Researcher: The target is the sulfurtransferase TusA from Burkholderiales: MEFQKEVDASGLNCPLPILRAKKALAEMQSGEVLHIIATDPGSARDFSAFAKQTGNELIESREEGKTFHFLMRRR

The starting design is an antibody Fv: VH: QVQLVQSGAEVKKPGASVKVSCKAFGYTFKEFLIHWVRQAPGQGLEWVGYIVPSSGRTNYAQKFQGRVTMTRDTSISTAYMELSRLRSDDTAVYYCARRDGPEPGWAIWGQGTMVTVSS VL: DIQMTQSPSSVSASVGDRVTIACRASESIEDDLNWYQQRPGKAPQLLIYAADTLASGVPSRFSGSGSGTDFTLTINSLQPEDFATYYCQQSYISTKTFGGGTKLEIK

Modelled complex:
Amino acid sequence: MEFQKEVDASGLNCPLPILRAKKALAEMQSGEVLHIIATDPGSARDFSAFAKQTGNELIESREEGKTFHFLMRRR
Amino acid sequence: QVQLVQSGAEVKKPGASVKVSCKAFGYTFKEFLIHWVRQAPGQGLEWVGYIVPSSGRTNYAQKFQGRVTMTRDTSISTAYMELSRLRSDDTAVYYCARRDGPEPGWAIWGQGTMVTVSS
Amino acid sequence: DIQMTQSPSSVSASVGDRVTIACRASESIEDDLNWYQQRPGKAPQLLIYAADTLASGVPSRFSGSGSGTDFTLTINSLQPEDFATYYCQQSYISTKTFGGGTKLEIK
Repeated sequence: MEFQKEVDASGLNCPLPILRAKKALAEMQSGEVLHIIATDPGSARDFSAFAKQTGNELIESREEGKTFHFLMRRR
Repeated sequence: QVQLVQSGAEVKKPGASVKVSCKAFGYTFKEFLIHWVRQAPGQGLEWVGYIVPSSGRTNYAQKFQGRVTMTRDTSISTAYMELSRLRSDDTAVYYCARRDGPEPGWAIWGQGTMVTVSS
Repeated sequence: DIQMTQSPSSVSASVGDRVTIACRASESIEDDLNWYQQRPGKAPQLLIYAADTLASGVPSRFSGSGSGTDFTLTINSLQPEDFATYYCQQSYISTKTFGGGTKLEIK
């Protein structure tokens, strides 16, 4: 999946990965895709909730080892 | 004390391969990406790629695609960068680096590993 | 890939001078721009991240500004330890790139 921006939120705990993603999405145009790298254990739940609350689309949520990869489309 | 300690200098002939190591201390190795950056003598900094230590996932600069392989061994908190089919213009100091805490930018750097490629 | 162009490639200045270094991205990187200082024989050190935010322990005589494609690093009242090479670096896309560097020399 192609994406326009990447945020490295590895090593950060809740709520910092969400805050970094929120800032990045606010700067992006509608339809653009953000890739987020996170290691906080609650990330899958947090990013799912964030997508629902904001209307940004969670296109992909993948866990590899203890690392999460999210693709989110700016609404 | 957070630090990255790299392997010693290497001298190689054209066509060979080199594998540089970067051992992490003072933090949870799996939690932070490791970037590799090189600098030829008298030249600027050049990003080679990164590895995600927990999964082994990599992302390489296009210039190095097909010649670089980044790996890690999480049991000894060590990242590796291997560059194959060496040429004289691969002569450089190779650094590993990572973020320090929540702020963007790479504040933690290894000491560098000189790789010299000469016939 | 996003190309980063620094200017000038070198500058001569005296202790106490004010110096400005420019960095231009080939496309918008918003504020995802870092500055590094490298002294001879040493690894780079982070000075500024997010275009304008000083890294921990960096003196206030350093400042950064800009967004989009045009950025500047300013050093007020140069000190002897500031004579080094400075690099900008974009972190906007997954493939990172550095500017070519600006060498600051003592006059």

How does it sit on TusA?

Modeller: The complexes are computed models, so every binding outcome is a prediction rather than a measurement. Antibody residues carry HC (heavy chain) or LC (light chain) and are numbered sequentially along each chain; unprefixed residues are the target's.

Both chains meet the target strand bearing K5, E6 and D8, which form salt bridges with LC D32, LC K96 and HC R99, respectively. CDR-H1 lies against the S10–G11 loop, CDR-H2 covers the stretch around E64 and T67, and CDR-L1 faces helical K23 and E27. Each candidate is compared with the template, the best design so far.

Researcher: What does HC R99→N do in CDR-H3?

Modeller: Predicted binding is greatly reduced. Arginine pairs with D8 and hydrogen-bonds to S10 and to the backbone of both. Short, neutral asparagine probably cannot do the same, though this candidate has no reliable pose to check.

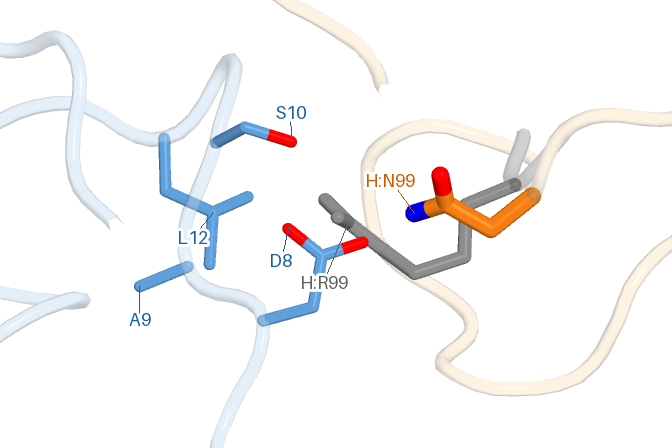
HC R99→N laid onto the template's pose, with the old side chain gray, the new one orange, and target D8, A9, S10 and L12 blue. Dashes in these pictures mark polar contacts in a single prediction; the text counts only contacts that most of the models share.

Researcher: And HC E31→S + HC F32→Y + HC R57→S?

Modeller: The combination is computed to be unfavorable. In the template, the HC E31 backbone bonds to S10 and G11, HC F32 rests against G11, and HC R57 against H69. The new complex is too uncertain to show which replacement matters.

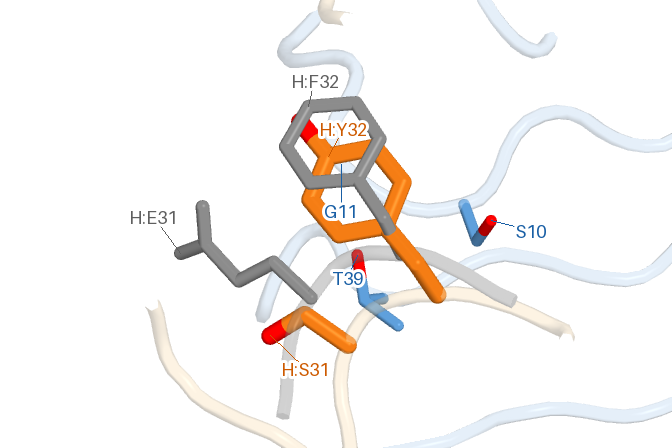
HC E31→S + HC F32→Y near target S10, G11 and T39.

Researcher: What about HC L33→I in CDR-H1?

Modeller: It is predicted to impair binding. Leucine fits against D8 and I37. Isoleucine branches closer to the backbone and may suit that space less well, but its contacts cannot be placed with confidence.

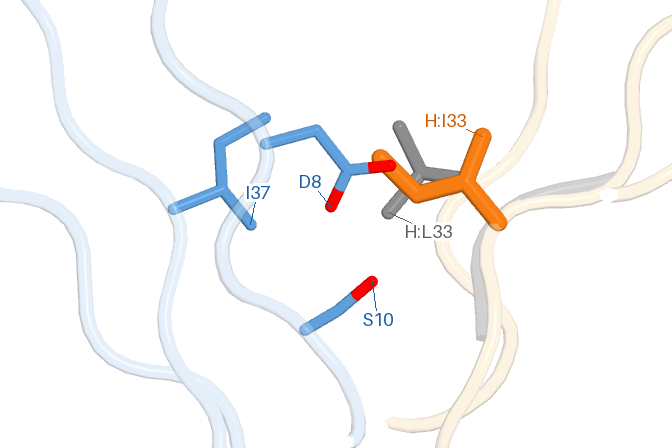
HC L33→I beside target D8, S10 and I37.

Researcher: How does HC P102→E in CDR-H3 fare?

Modeller: The modelled interaction gets stronger, and this becomes the template. Glutamate keeps proline's backbone hydrogen bond to R20 and adds packing against L12 and L16. Its longer side chain may supply useful surface, since no new salt bridge appears. Elsewhere, HC R57 no longer sits close to the similarly charged R62.

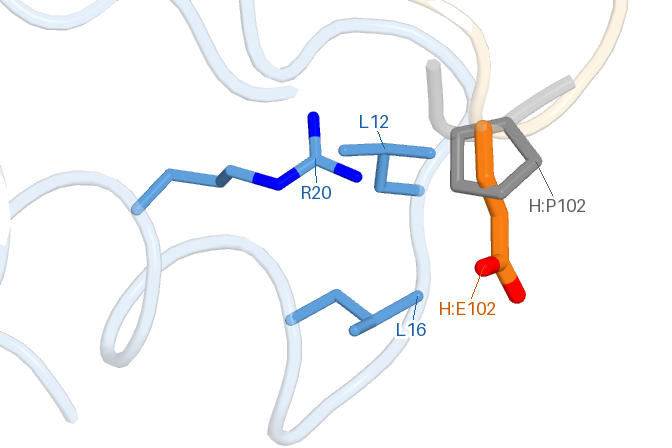
HC P102→E with target L12, L16 and R20.

Researcher: What happens with HC E31→D + HC R99→N + LC E30→S?

Modeller: Predicted binding is reduced. HC N99 hydrogen-bonds to D8 but lacks arginine's salt bridge and S10 bonds. HC D31 keeps the G11 bond while switching from S10 to T39, and LC S30 trades a K5 salt bridge for a hydrogen bond to E27. Losing arginine is the likeliest cause, given its effect alone.

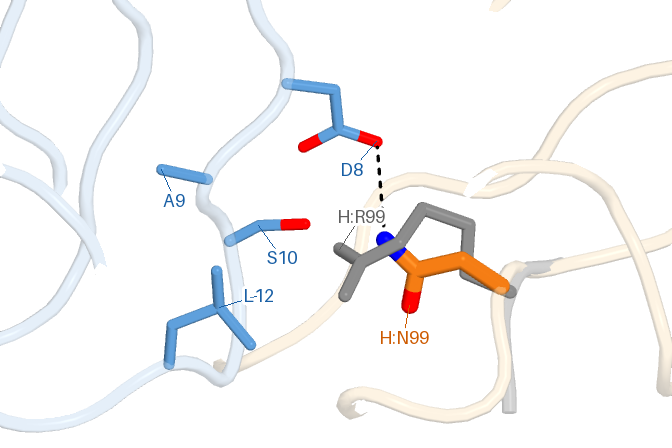
HC R99→N among target D8, A9, S10 and L12.

Researcher: And LC Y92→W in CDR-L3?

Modeller: This is predicted to improve binding and is carried forward. Tryptophan preserves tyrosine's K5 packing and backbone bond with E6, while reaching E27 and M28 and hydrogen-bonding to the Q4 backbone. The larger ring seems to fill this patch better, even though LC E30 loses its salt bridge to K5.

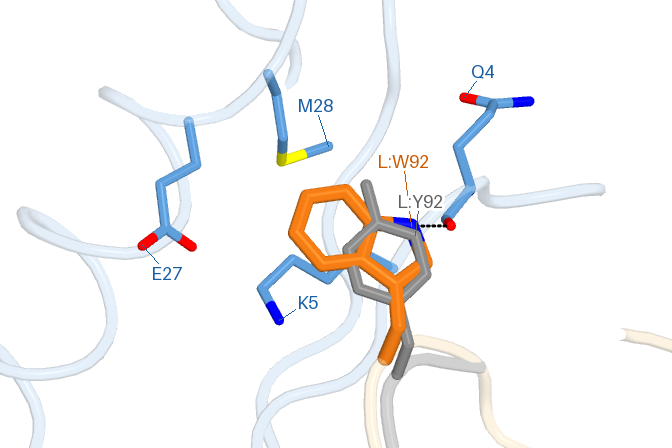
LC Y92→W with target Q4, K5, E27 and M28.

Researcher: What of HC F32→N + HC S55→K + LC E30→S?

Modeller: Together they are computed to be favorable, and all enter the template. HC N32 exchanges G11 packing for a hydrogen bond to the S10 backbone. HC K55 extends the contact at E64 to G65. LC S30 hydrogen-bonds to E27, plausibly a better partner for that acid than another glutamate. No single replacement can take the credit.

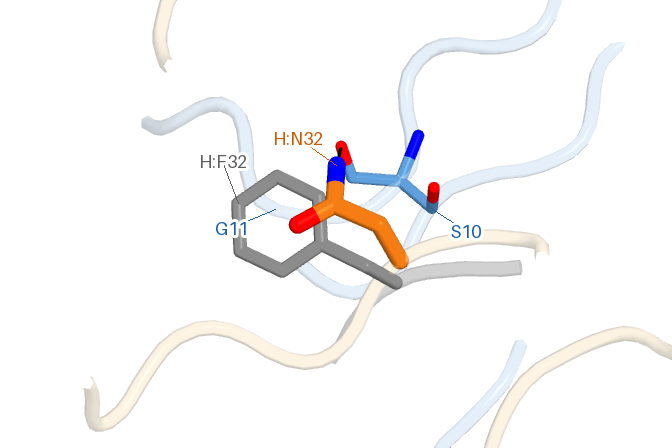
HC F32→N beside target S10 and G11.

Researcher: How about HC K55→S + LC I93→K?

Modeller: Predicted binding is essentially unchanged, so the template stays. HC S55 still touches E64 but gives up G65, while LC K93, like isoleucine, only grazes Q4 and E6.

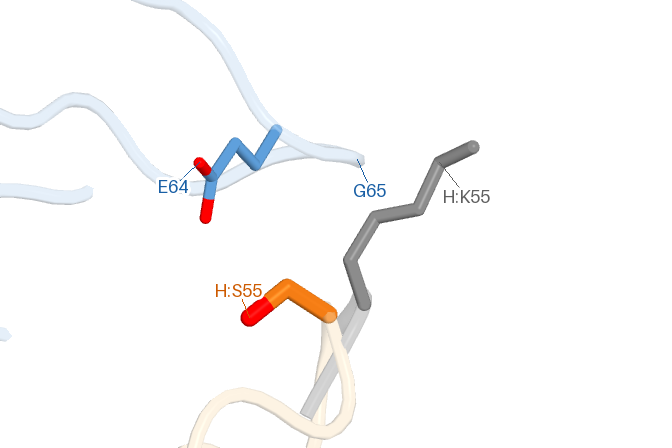
HC K55→S near target E64 and G65.

Researcher: And LC I93→K alone?

Modeller: It is computed to be about neutral and is not kept. Either side chain stays at the fringe of Q4 and E6. Read alongside the previous candidate, this suggests that lysine at HC 55 also adds little over serine.

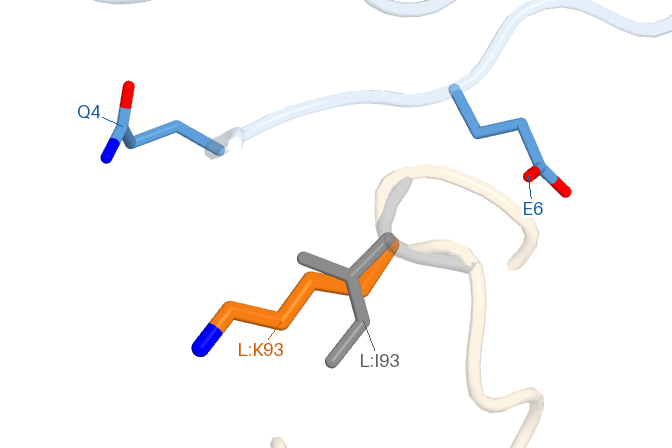
LC I93→K near target Q4 and E6.

Researcher: What comes of HC K30→Y + HC K55→R + LC S94→R?

Modeller: The modelled interaction gets weaker. HC Y30 lies against K66 where lysine meets G11. HC R55 retains E64 and G65, and LC R94 retains F3 and E6. Nearby, hydrogen bonds from HC N32 to S10 and LC W92 to Q4 disappear, so the added bulk may disturb its neighbors.

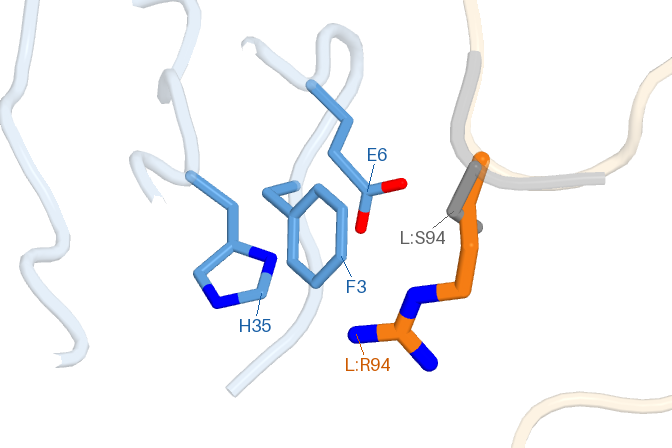
LC S94→R with target F3, E6 and H35.

Researcher: And HC K30→T + HC N32→F in CDR-H1?

Modeller: Predicted binding is improved, and the template takes both. HC T30 leaves G11 and only brushes T39 and T67. The restored HC F32 packs against G11 in place of asparagine's S10 bond, and the HC E31 backbone bonds to S10. Aromatic cover may suit that glycine, but the effects cannot be separated.

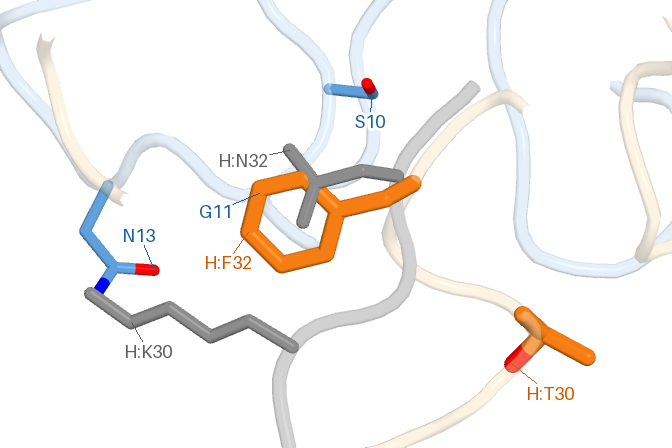
HC K30→T + HC N32→F near target S10, G11 and N13.

Researcher: What does HC S54→T do in CDR-H2?

Modeller: The modelled interaction stays about as strong, so serine remains. Serine bonds to the K66 backbone; threonine instead bonds to T67 and the E64 backbone and rests against K66 and T67. These extra contacts bring no evident predicted gain.

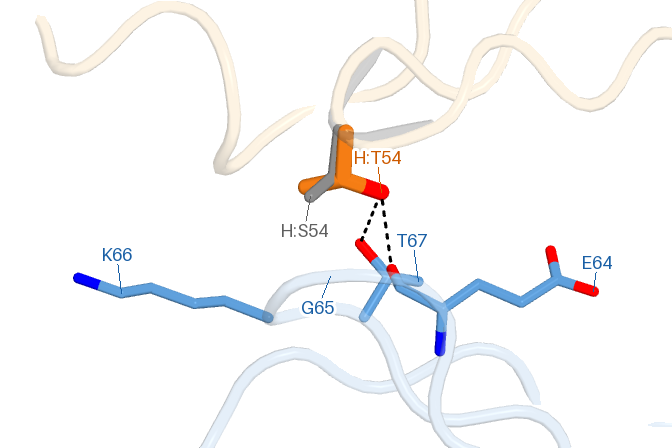
HC S54→T beside target E64, G65, K66 and T67.

Researcher: How does HC R99→S + LC S91→E fare?

Modeller: It is predicted to impair binding severely, and no dependable pose emerges. Serine cannot reproduce arginine's salt bridge with D8. LC S91 lies at the edge of K5 and E6, where glutamate might be repelled by E6, though that is conjecture.

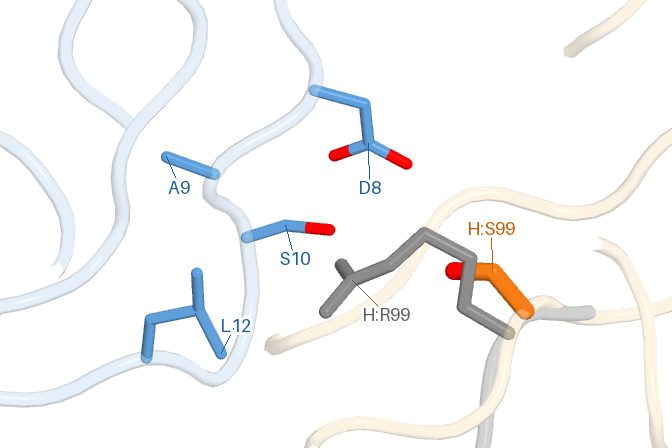
HC R99→S laid onto the template's pose, with target D8, A9, S10 and L12.

Researcher: And HC Y50→F in CDR-H2?

Modeller: That replacement is computed to be unfavorable. Tyrosine both hydrogen-bonds to E6 and packs against it, whereas phenylalanine hardly reaches it. Only the hydroxyl differs, which points to its bond with the acid as what counts.

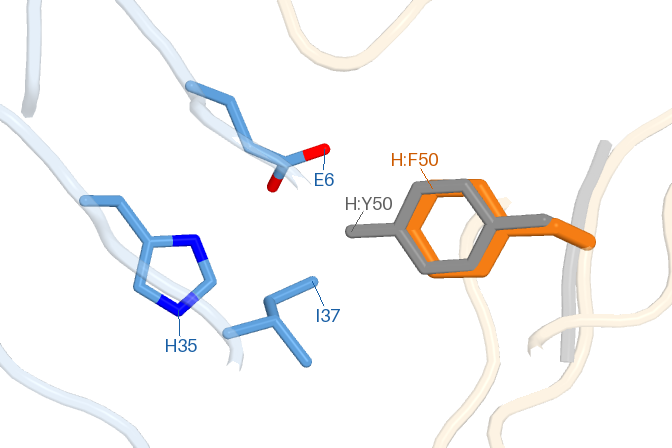
HC Y50→F with target E6, H35 and I37.

Researcher: What about HC Y50→N + LC S91→R + LC I93→R?

Modeller: The modelled interaction gets much weaker. HC N50 loses E6 and finds no stable partner. LC R91 only skims E6, much as serine does, while LC R93 gains a bond to the Q4 backbone. The added positive charges apparently cannot make up for tyrosine and may carry their own cost.

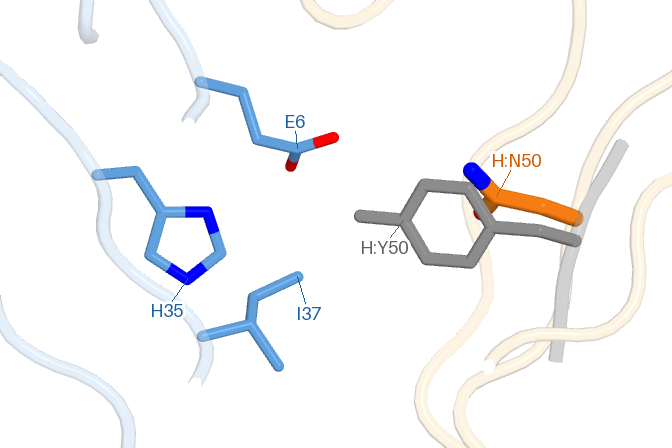
HC Y50→N with target E6, H35 and I37.

Researcher: And HC F32→V + HC G101→E?

Modeller: Predicted binding is sharply reduced. Valine largely loses the ring's contact with G11, and HC E101, like glycine, scarcely meets the target. Meanwhile HC R99 loses its D8 salt bridge, HC E102 its L12 packing, and HC E31 its S10 bond. Replacing flexible glycine with an acid may unsettle CDR-H3, though valine could share the blame.

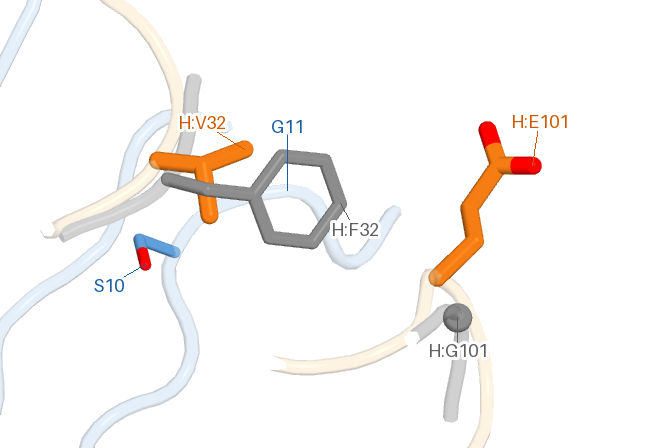
HC F32→V + HC G101→E near target S10 and G11.

Researcher: Which design comes out best overall?

Modeller: The one carrying HC K30→T + HC S55→K + HC P102→E + LC E30→S + LC Y92→W. Its predicted binding is greatly improved over the start, and its interface is modelled with confidence.

Its sequence is: VH: QVQLVQSGAEVKKPGASVKVSCKAFGYTFTEFLIHWVRQAPGQGLEWVGYIVPSKGRTNYAQKFQGRVTMTRDTSISTAYMELSRLRSDDTAVYYCARRDGEEPGWAIWGQGTMVTVSS VL: DIQMTQSPSSVSASVGDRVTIACRASESISDDLNWYQQRPGKAPQLLIYAADTLASGVPSRFSGSGSGTDFTLTINSLQPEDFATYYCQQSWISTKTFGGGTKLEIK

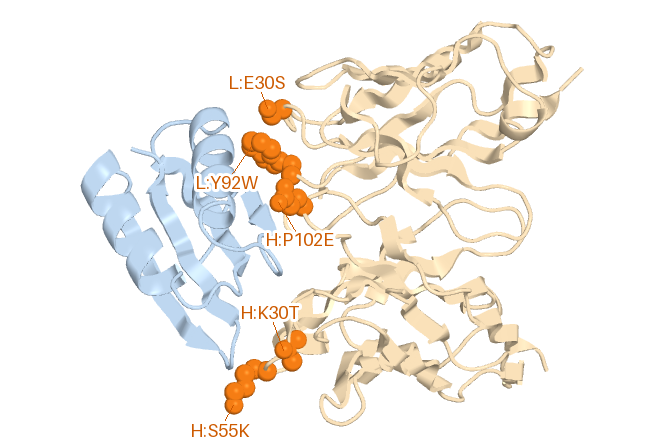
The whole final complex, with the target pale blue, the binder pale orange, and side chains that differ from the start as orange spheres.

Researcher: What does this target want from a binder?

Modeller: The predictions favor well-matched partners for the strand's acids: arginine at HC 99 for D8, and tyrosine's hydroxyl at HC 50 for E6. Around them, they favor fitted packing, with leucine at HC 33 against D8 and I37, glutamate at HC 102 along L12 and L16, and tryptophan at LC 92 across K5, E27 and M28.

HC T30, HC F32 and LC S30 have support only in combinations. The salt bridges from LC D31, LC D32 and LC K96 persist but are untested, while HC 54, HC 55 and LC 93 appear to tolerate some change.

The predictions argue against shortening HC R99, removing the HC Y50 hydroxyl, or moving the branch of HC L33. Less certainly, they also disfavor charged side chains in place of the small HC G101 and LC S91.